Client: The target is a quercetin dioxygenase-like cupin family protein from Nonomuraea: MTEHGDIQMLQVDEVEAVEVATGIVRRGLPVTEWARGWMYDFAPGAEWPEVDVHEGEERYYVVSGEFIDNGRRLGPGSYVVFAPGSAHRPRTETGARMLGISILPR

The starting antibody Fv, with heavy (H:) and light (L:) chains each numbered sequentially, is: VH: QVQLVQSGAEVKKPGASVKVSCKAFGYKITAYDMHWVRQAPGQGLEWVGWIGHVGNETKYAQKFQGRVTMTRDTSISTAYMELSRLRSDDTAVYYCARNHYLGERDWLDVWGQGTMVTVSS VL: DIQMTQSPSSVSASVGDRVTIACRASQDIYRFLNWYQQRPGKAPQLLIYAASKLQSGVPSRFSGSGSGTDFTLTINSLQPEDFATYYCQQSLEMPWTFGGGTKLEIK

Consultant: All the structures and binding outcomes here are computed predictions, not measurements.

Client: The first design changes H:Gly52 to Met in CDR-H2, where the glycine has no steady contact with the target. What happens?

Consultant: The modelled interface improves, and this becomes the current lead. The methionine rests against target Pro30 and Val31. H:Trp50 also reaches target Val31 and H:His100 meets target Val20, although hydrogen bonds to target Gln8 and Arg26 are lost. Covering a nonpolar patch probably outweighs those losses.

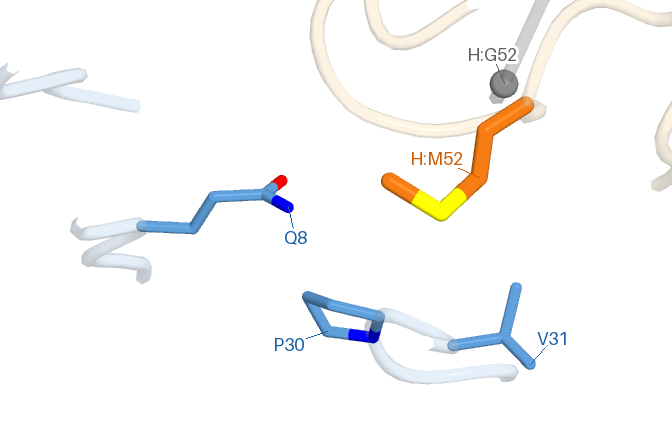
H:Gly52 to Met beside target Gln8, Pro30 and Val31, with the old residue gray, the new one orange and target residues blue. Only one of the repeated predictions is pictured each time, with dashes for its possible hydrogen bonds; the discussion ignores those that don't recur across predictions.

Client: What about H:Asp33 to Ser in CDR-H1? The aspartate only grazes target Val31.

Consultant: It scores level with the current lead, so the aspartate stays. Serine finds no lasting contact, and a few interactions elsewhere drop out, including the salt bridge from H:Lys28 to target Glu16. The contacts don't explain why that costs so little.

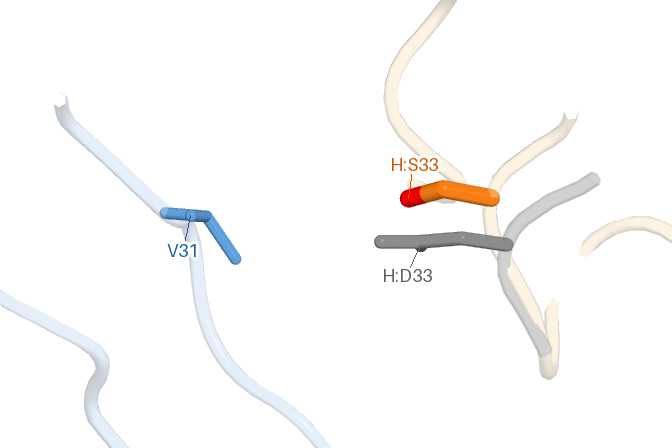
H:Asp33 to Ser near target Val31.

Client: In CDR-L1, L:Tyr30 lies against target Glu55 and Pro105. How does L:Tyr30 to Phe fare?

Consultant: There is no real change, and tyrosine is kept. Phenylalanine covers the same two residues, which suggests that the ring matters more than its hydroxyl.

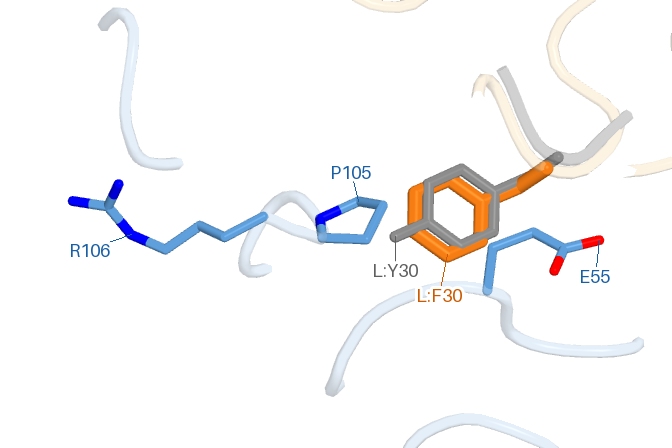
L:Tyr30 to Phe with target Glu55, Pro105 and Arg106.

Client: And H:Asn56 to Asp in CDR-H2? The asparagine's backbone hydrogen-bonds to target Glu3.

Consultant: The design ties with the current lead and is set aside. Aspartate holds no steady contact, while H:Thr30 picks up one with target Glu16. The bond near the target's N-terminus seems to contribute little.

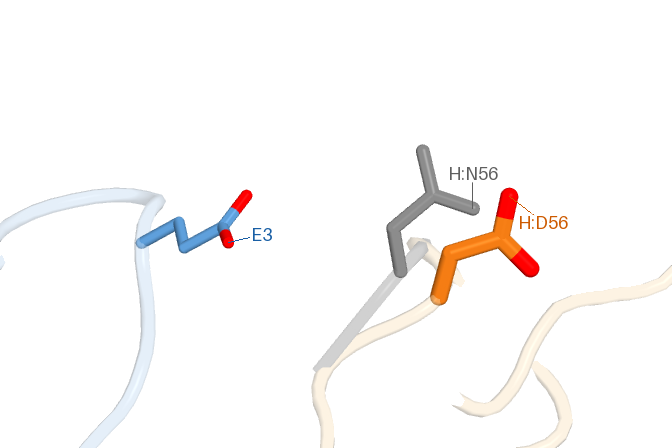
H:Asn56 to Asp near target Glu3.

Client: H:Lys28 in CDR-H1 sits against target Glu16 and forms a salt bridge with it. What does H:Lys28 to Tyr do?

Consultant: It scores far below the current lead, so lysine stays. The antibody cannot be placed reliably on the target, leaving no new contacts to describe. Removing a positive charge beside the glutamate may be part of the cause. However, the H:Asp33 to Ser design loses that bridge at no evident cost, so the bulky ring may also fit poorly.

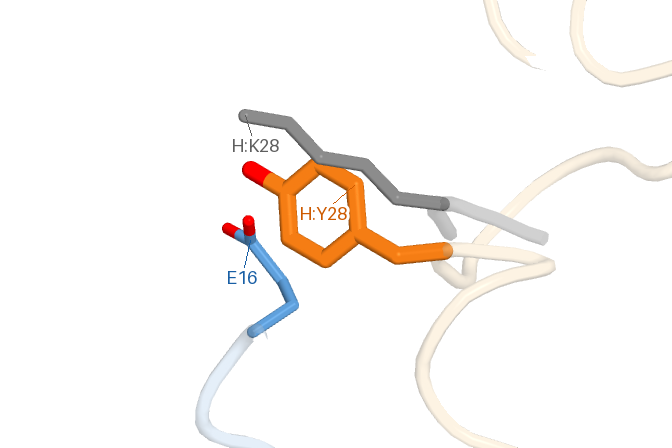
H:Lys28 to Tyr with target Glu16.

Client: Suppose we pair H:Glu57 to Asn in CDR-H2 with H:His100 to Asn in CDR-H3. The glutamate has no steady partner in the current lead, and the histidine touches target Val20.

Consultant: This design scores above the current lead and replaces it, carrying both mutations forward. H:Asn57 brushes target Gln8, H:Asn100 brushes target Arg26, and H:Tyr101 regains its side-chain hydrogen bond to that arginine. A few contacts elsewhere disappear. Small neutral amides may let the loops settle better, but such light contacts explain little, and neither mutation can be credited alone.

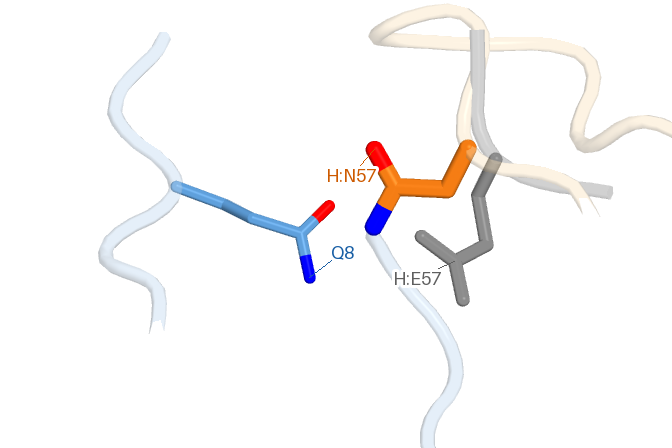
H:Glu57 to Asn near target Gln8.

Client: L:Lys53 in CDR-L2 forms a salt bridge with target Glu50. What comes of L:Lys53 to Arg?

Consultant: The modelled interface holds steady, and lysine remains. Arginine makes the same bridge, so either positive side chain appears to serve.

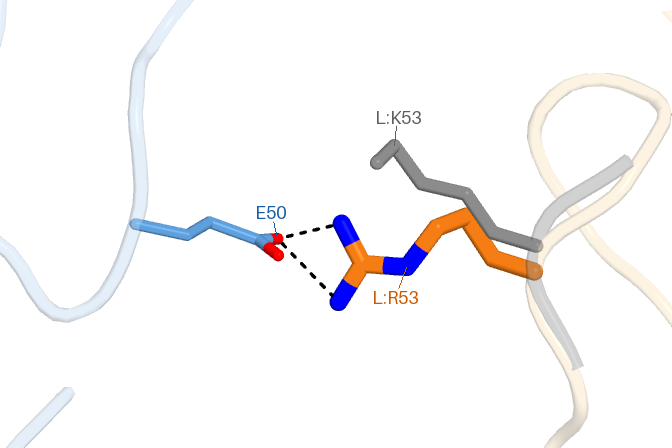
L:Lys53 to Arg beside target Glu50.

Client: How about L:Leu92 to Ile in CDR-L3, where the leucine just reaches target Pro105?

Consultant: It scores about the same and is not adopted. Isoleucine touches the proline just as lightly, and L:Tyr30 loses a hydrogen bond to the backbone of target Arg106. This position is probably too peripheral for side-chain branching to matter.

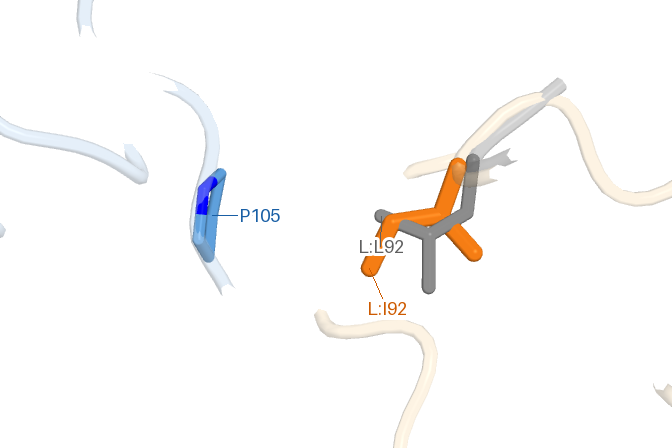
L:Leu92 to Ile near target Pro105.

Client: Another design combines H:Met52 to Leu with H:Gly103 to Lys in CDR-H3. The methionine covers target Pro30 and Val31, and the glycine's backbone hydrogen-bonds to target Arg36.

Consultant: The modelled interface deteriorates, and both mutations are dropped. Leucine keeps target Pro30 but loses Val31, and H:Val54 slips off the proline. Lysine retains the backbone bond, presses against target Trp38, Tyr40 and Trp48, and forms salt bridges with target Asp52 and Glu58. Burying a long charged side chain may cost more than those bridges repay, or the thinner nonpolar packing may be responsible. The two effects cannot be separated here.

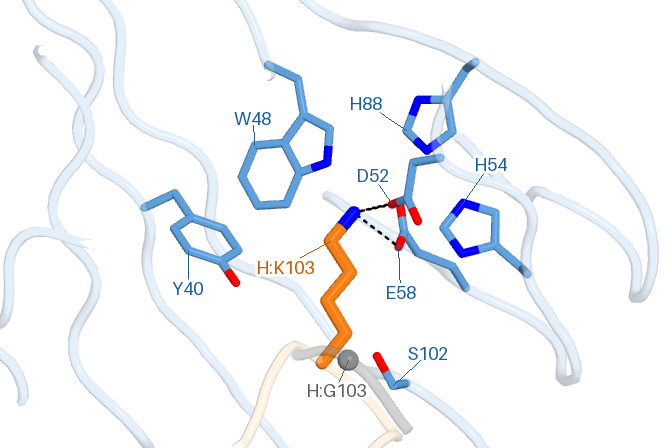
H:Gly103 to Lys among target residues including Tyr40, Trp48, Asp52 and Glu58.

Client: H:Val54 in CDR-H2 nestles against target Leu10, Val15 and Pro30. What happens with H:Val54 to Ile?

Consultant: It comes out even with the current lead, which keeps valine. Isoleucine holds on to target Pro30 and trades the other two contacts for target Leu29, apparently an equal exchange of hydrophobic surface.

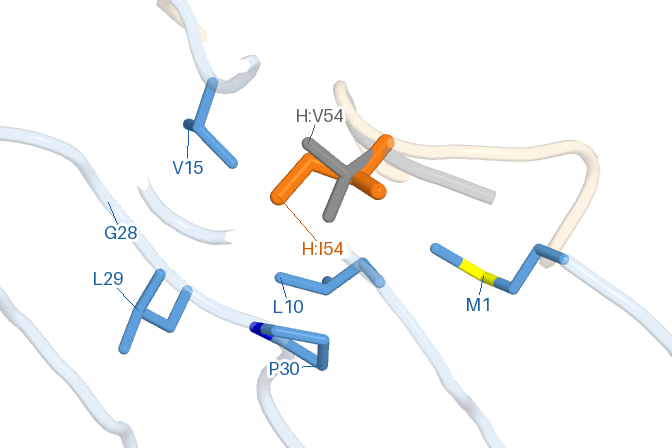
H:Val54 to Ile with target residues including Leu10, Val15, Leu29 and Pro30.

Client: And L:Tyr30 to His? In the current lead, the tyrosine touches target Pro105 and hydrogen-bonds to the backbone of target Arg106.

Consultant: The modelled interface is no better or worse, so tyrosine stays. Histidine keeps the proline contact without the hydrogen bond, again suggesting that a ring against the proline is enough.

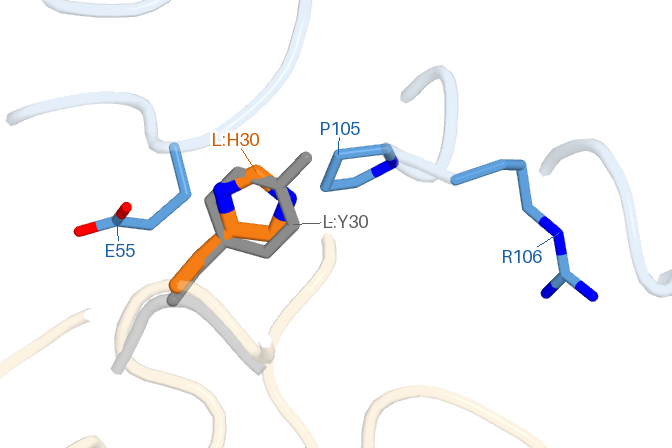
L:Tyr30 to His beside target Glu55, Pro105 and Arg106.

Client: What about H:Lys28 to Arg together with L:Arg31 to His in CDR-L1? The original residues lie against target Glu16 and Glu55, respectively, each forming a salt bridge.

Consultant: The pair scores below the current lead and is discarded. H:Arg28 preserves the bridge to target Glu16, and H:Thr30 adds a hydrogen bond there. L:His31 still touches target Glu55, but with a hydrogen bond in place of the salt bridge. Since histidine is mostly neutral, that lost charge pair is a plausible cause, though neither mutation is tested alone.

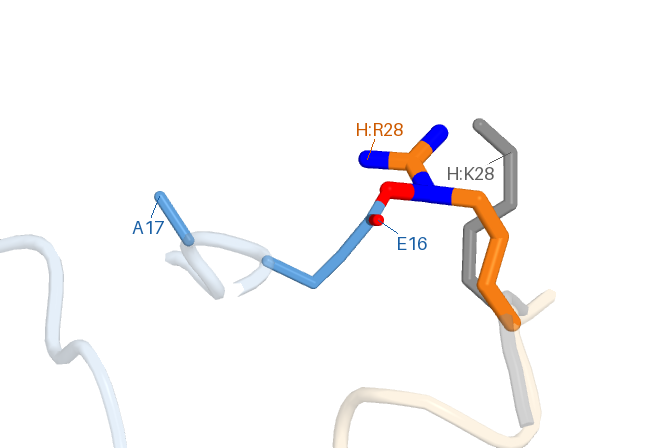
H:Lys28 to Arg beside target Glu16 and Ala17.

Client: H:Tyr101 in CDR-H3 contacts target Arg26 and Arg36, hydrogen-bonding to the former through both backbone and side chain. How does H:Tyr101 to Trp do?

Consultant: It scores above the current lead and takes its place. Tryptophan gives up the side-chain hydrogen bond, keeps the backbone bond and both arginine contacts, and extends to target Gly28 and Trp38. The broader ring probably covers this stretch of strands more fully, and an indole is a good partner for arginine's flat, charged group.

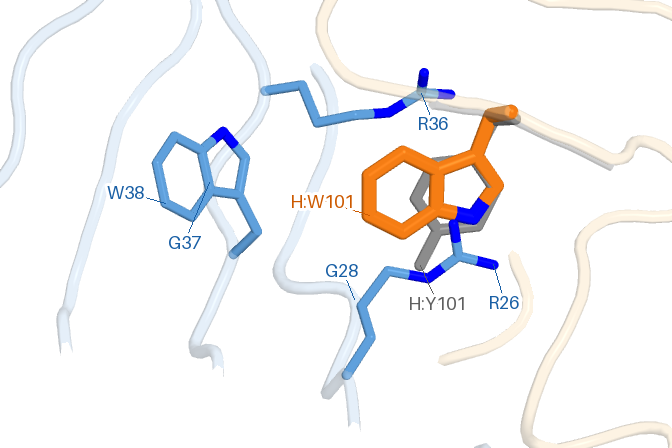
H:Tyr101 to Trp with target Arg26, Gly28, Arg36, Gly37 and Trp38.

Client: With that tryptophan spanning target Arg26, Gly28, Arg36 and Trp38, what follows from H:Trp101 to His?

Consultant: Here the modelled interface deteriorates, so tryptophan is retained. Histidine touches both arginines and restores a side-chain hydrogen bond to target Arg26, but no longer reaches target Gly28 or Trp38. Both smaller rings make that bond and both trail tryptophan, so coverage seems to be worth more.

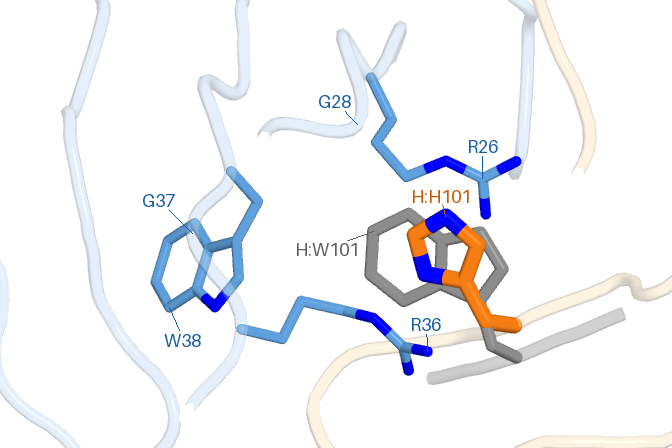
H:Trp101 to His with target Arg26, Gly28, Arg36, Gly37 and Trp38.

Client: How does L:Tyr30 to Phe behave in the current lead, where the tyrosine rests on target Glu55 and Pro105?

Consultant: Once more it scores level and is not kept. Phenylalanine lies against target Pro105 and Arg106, while H:Asn57 loses a hydrogen bond to target Gln8. Every ring tried here keeps the proline contact, which may explain the tolerance.

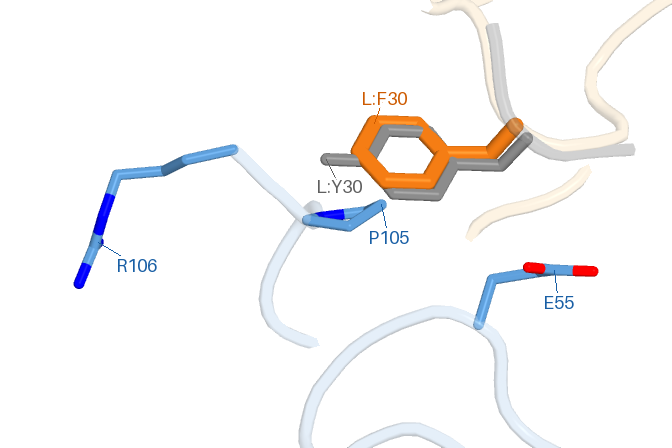
L:Tyr30 to Phe near target Glu55, Pro105 and Arg106.

Client: H:Glu104 in CDR-H3 leans on target Glu55 and hydrogen-bonds to its backbone. What about H:Glu104 to Asp?

Consultant: The outcome is essentially unchanged, and glutamate stays. Aspartate loses the packing but bonds to the backbones of both target Glu55 and Gly56. A carboxylate at either length seems able to engage this loop.

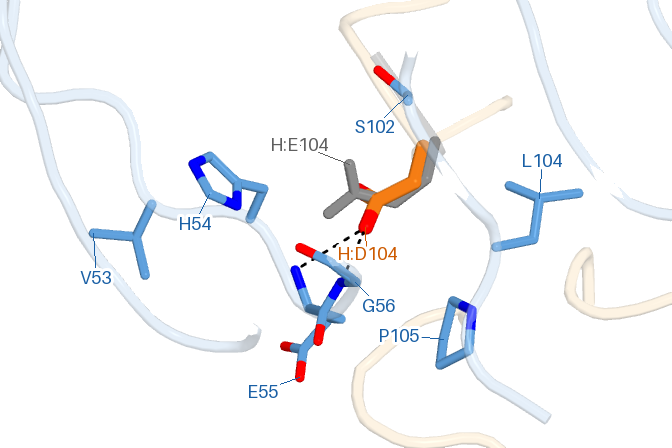
H:Glu104 to Asp with target residues including His54, Glu55 and Gly56.

Client: And H:Leu102 to Tyr in CDR-H3? The leucine sits against target Trp48.

Consultant: That design matches the current lead without displacing it. Tyrosine touches and hydrogen-bonds to target Trp48 and Asp52, and L:Phe32 gains target Leu104, while H:Asn57 loses its bond to target Gln8. The new hydrogen bonds may only repay the cost of stripping water from those polar groups.

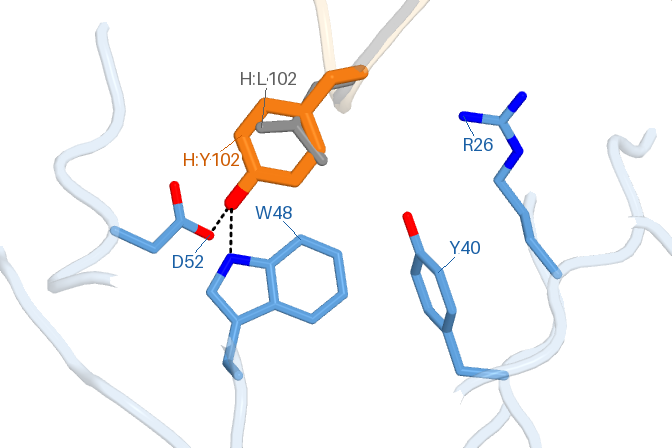
H:Leu102 to Tyr among target Arg26, Tyr40, Trp48 and Asp52.

Client: Which design is best overall?

Consultant: The one carrying H:Gly52 to Met, H:Glu57 to Asn, H:His100 to Asn and H:Tyr101 to Trp. It scores far above the starting antibody, and its interface is predicted with confidence. Its sequence is: VH: QVQLVQSGAEVKKPGASVKVSCKAFGYKITAYDMHWVRQAPGQGLEWVGWIMHVGNNTKYAQKFQGRVTMTRDTSISTAYMELSRLRSDDTAVYYCARNNWLGERDWLDVWGQGTMVTVSS VL: DIQMTQSPSSVSASVGDRVTIACRASQDIYRFLNWYQQRPGKAPQLLIYAASKLQSGVPSRFSGSGSGTDFTLTINSLQPEDFATYYCQQSLEMPWTFGGGTKLEIK

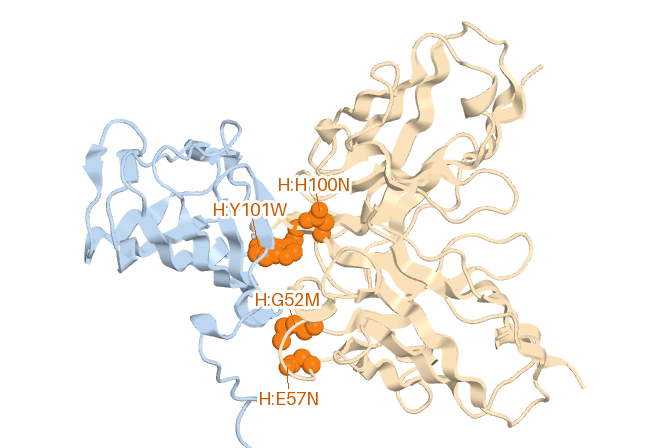
The whole final complex, with the target pale blue, the antibody pale orange and side chains that differ from the start as orange spheres.

Client: So what does this target want from a binder?

Consultant: The predictions favor broad packing at two places: methionine at H:52 over target Pro30 and Val31, and tryptophan at H:101 across target Arg26, Gly28, Arg36 and Trp38. Nonpolar H:Val54 adds to the first patch, and H:His53 and H:Gly103 supply hydrogen bonds around the second.

The favored model also pairs opposite charges: H:Lys28 with target Glu16, H:Arg105 with target Asp52, H:Asp106 with target Arg36, L:Arg31 with target Glu55, and L:Lys53 with target Glu50. There is latitude for other rings at L:30, isoleucine at H:54, tyrosine at H:102, either acid at H:104 and arginine at L:53, with no predicted gain.

The predictions argue against tyrosine at H:28 and a smaller ring at H:101. They also disfavor H:Leu52 combined with H:Lys103, and H:Arg28 combined with L:His31. Extra hydrogen bonds or salt bridges do not reliably raise predicted binding here, and the clearest gains come with covering more of the target's surface.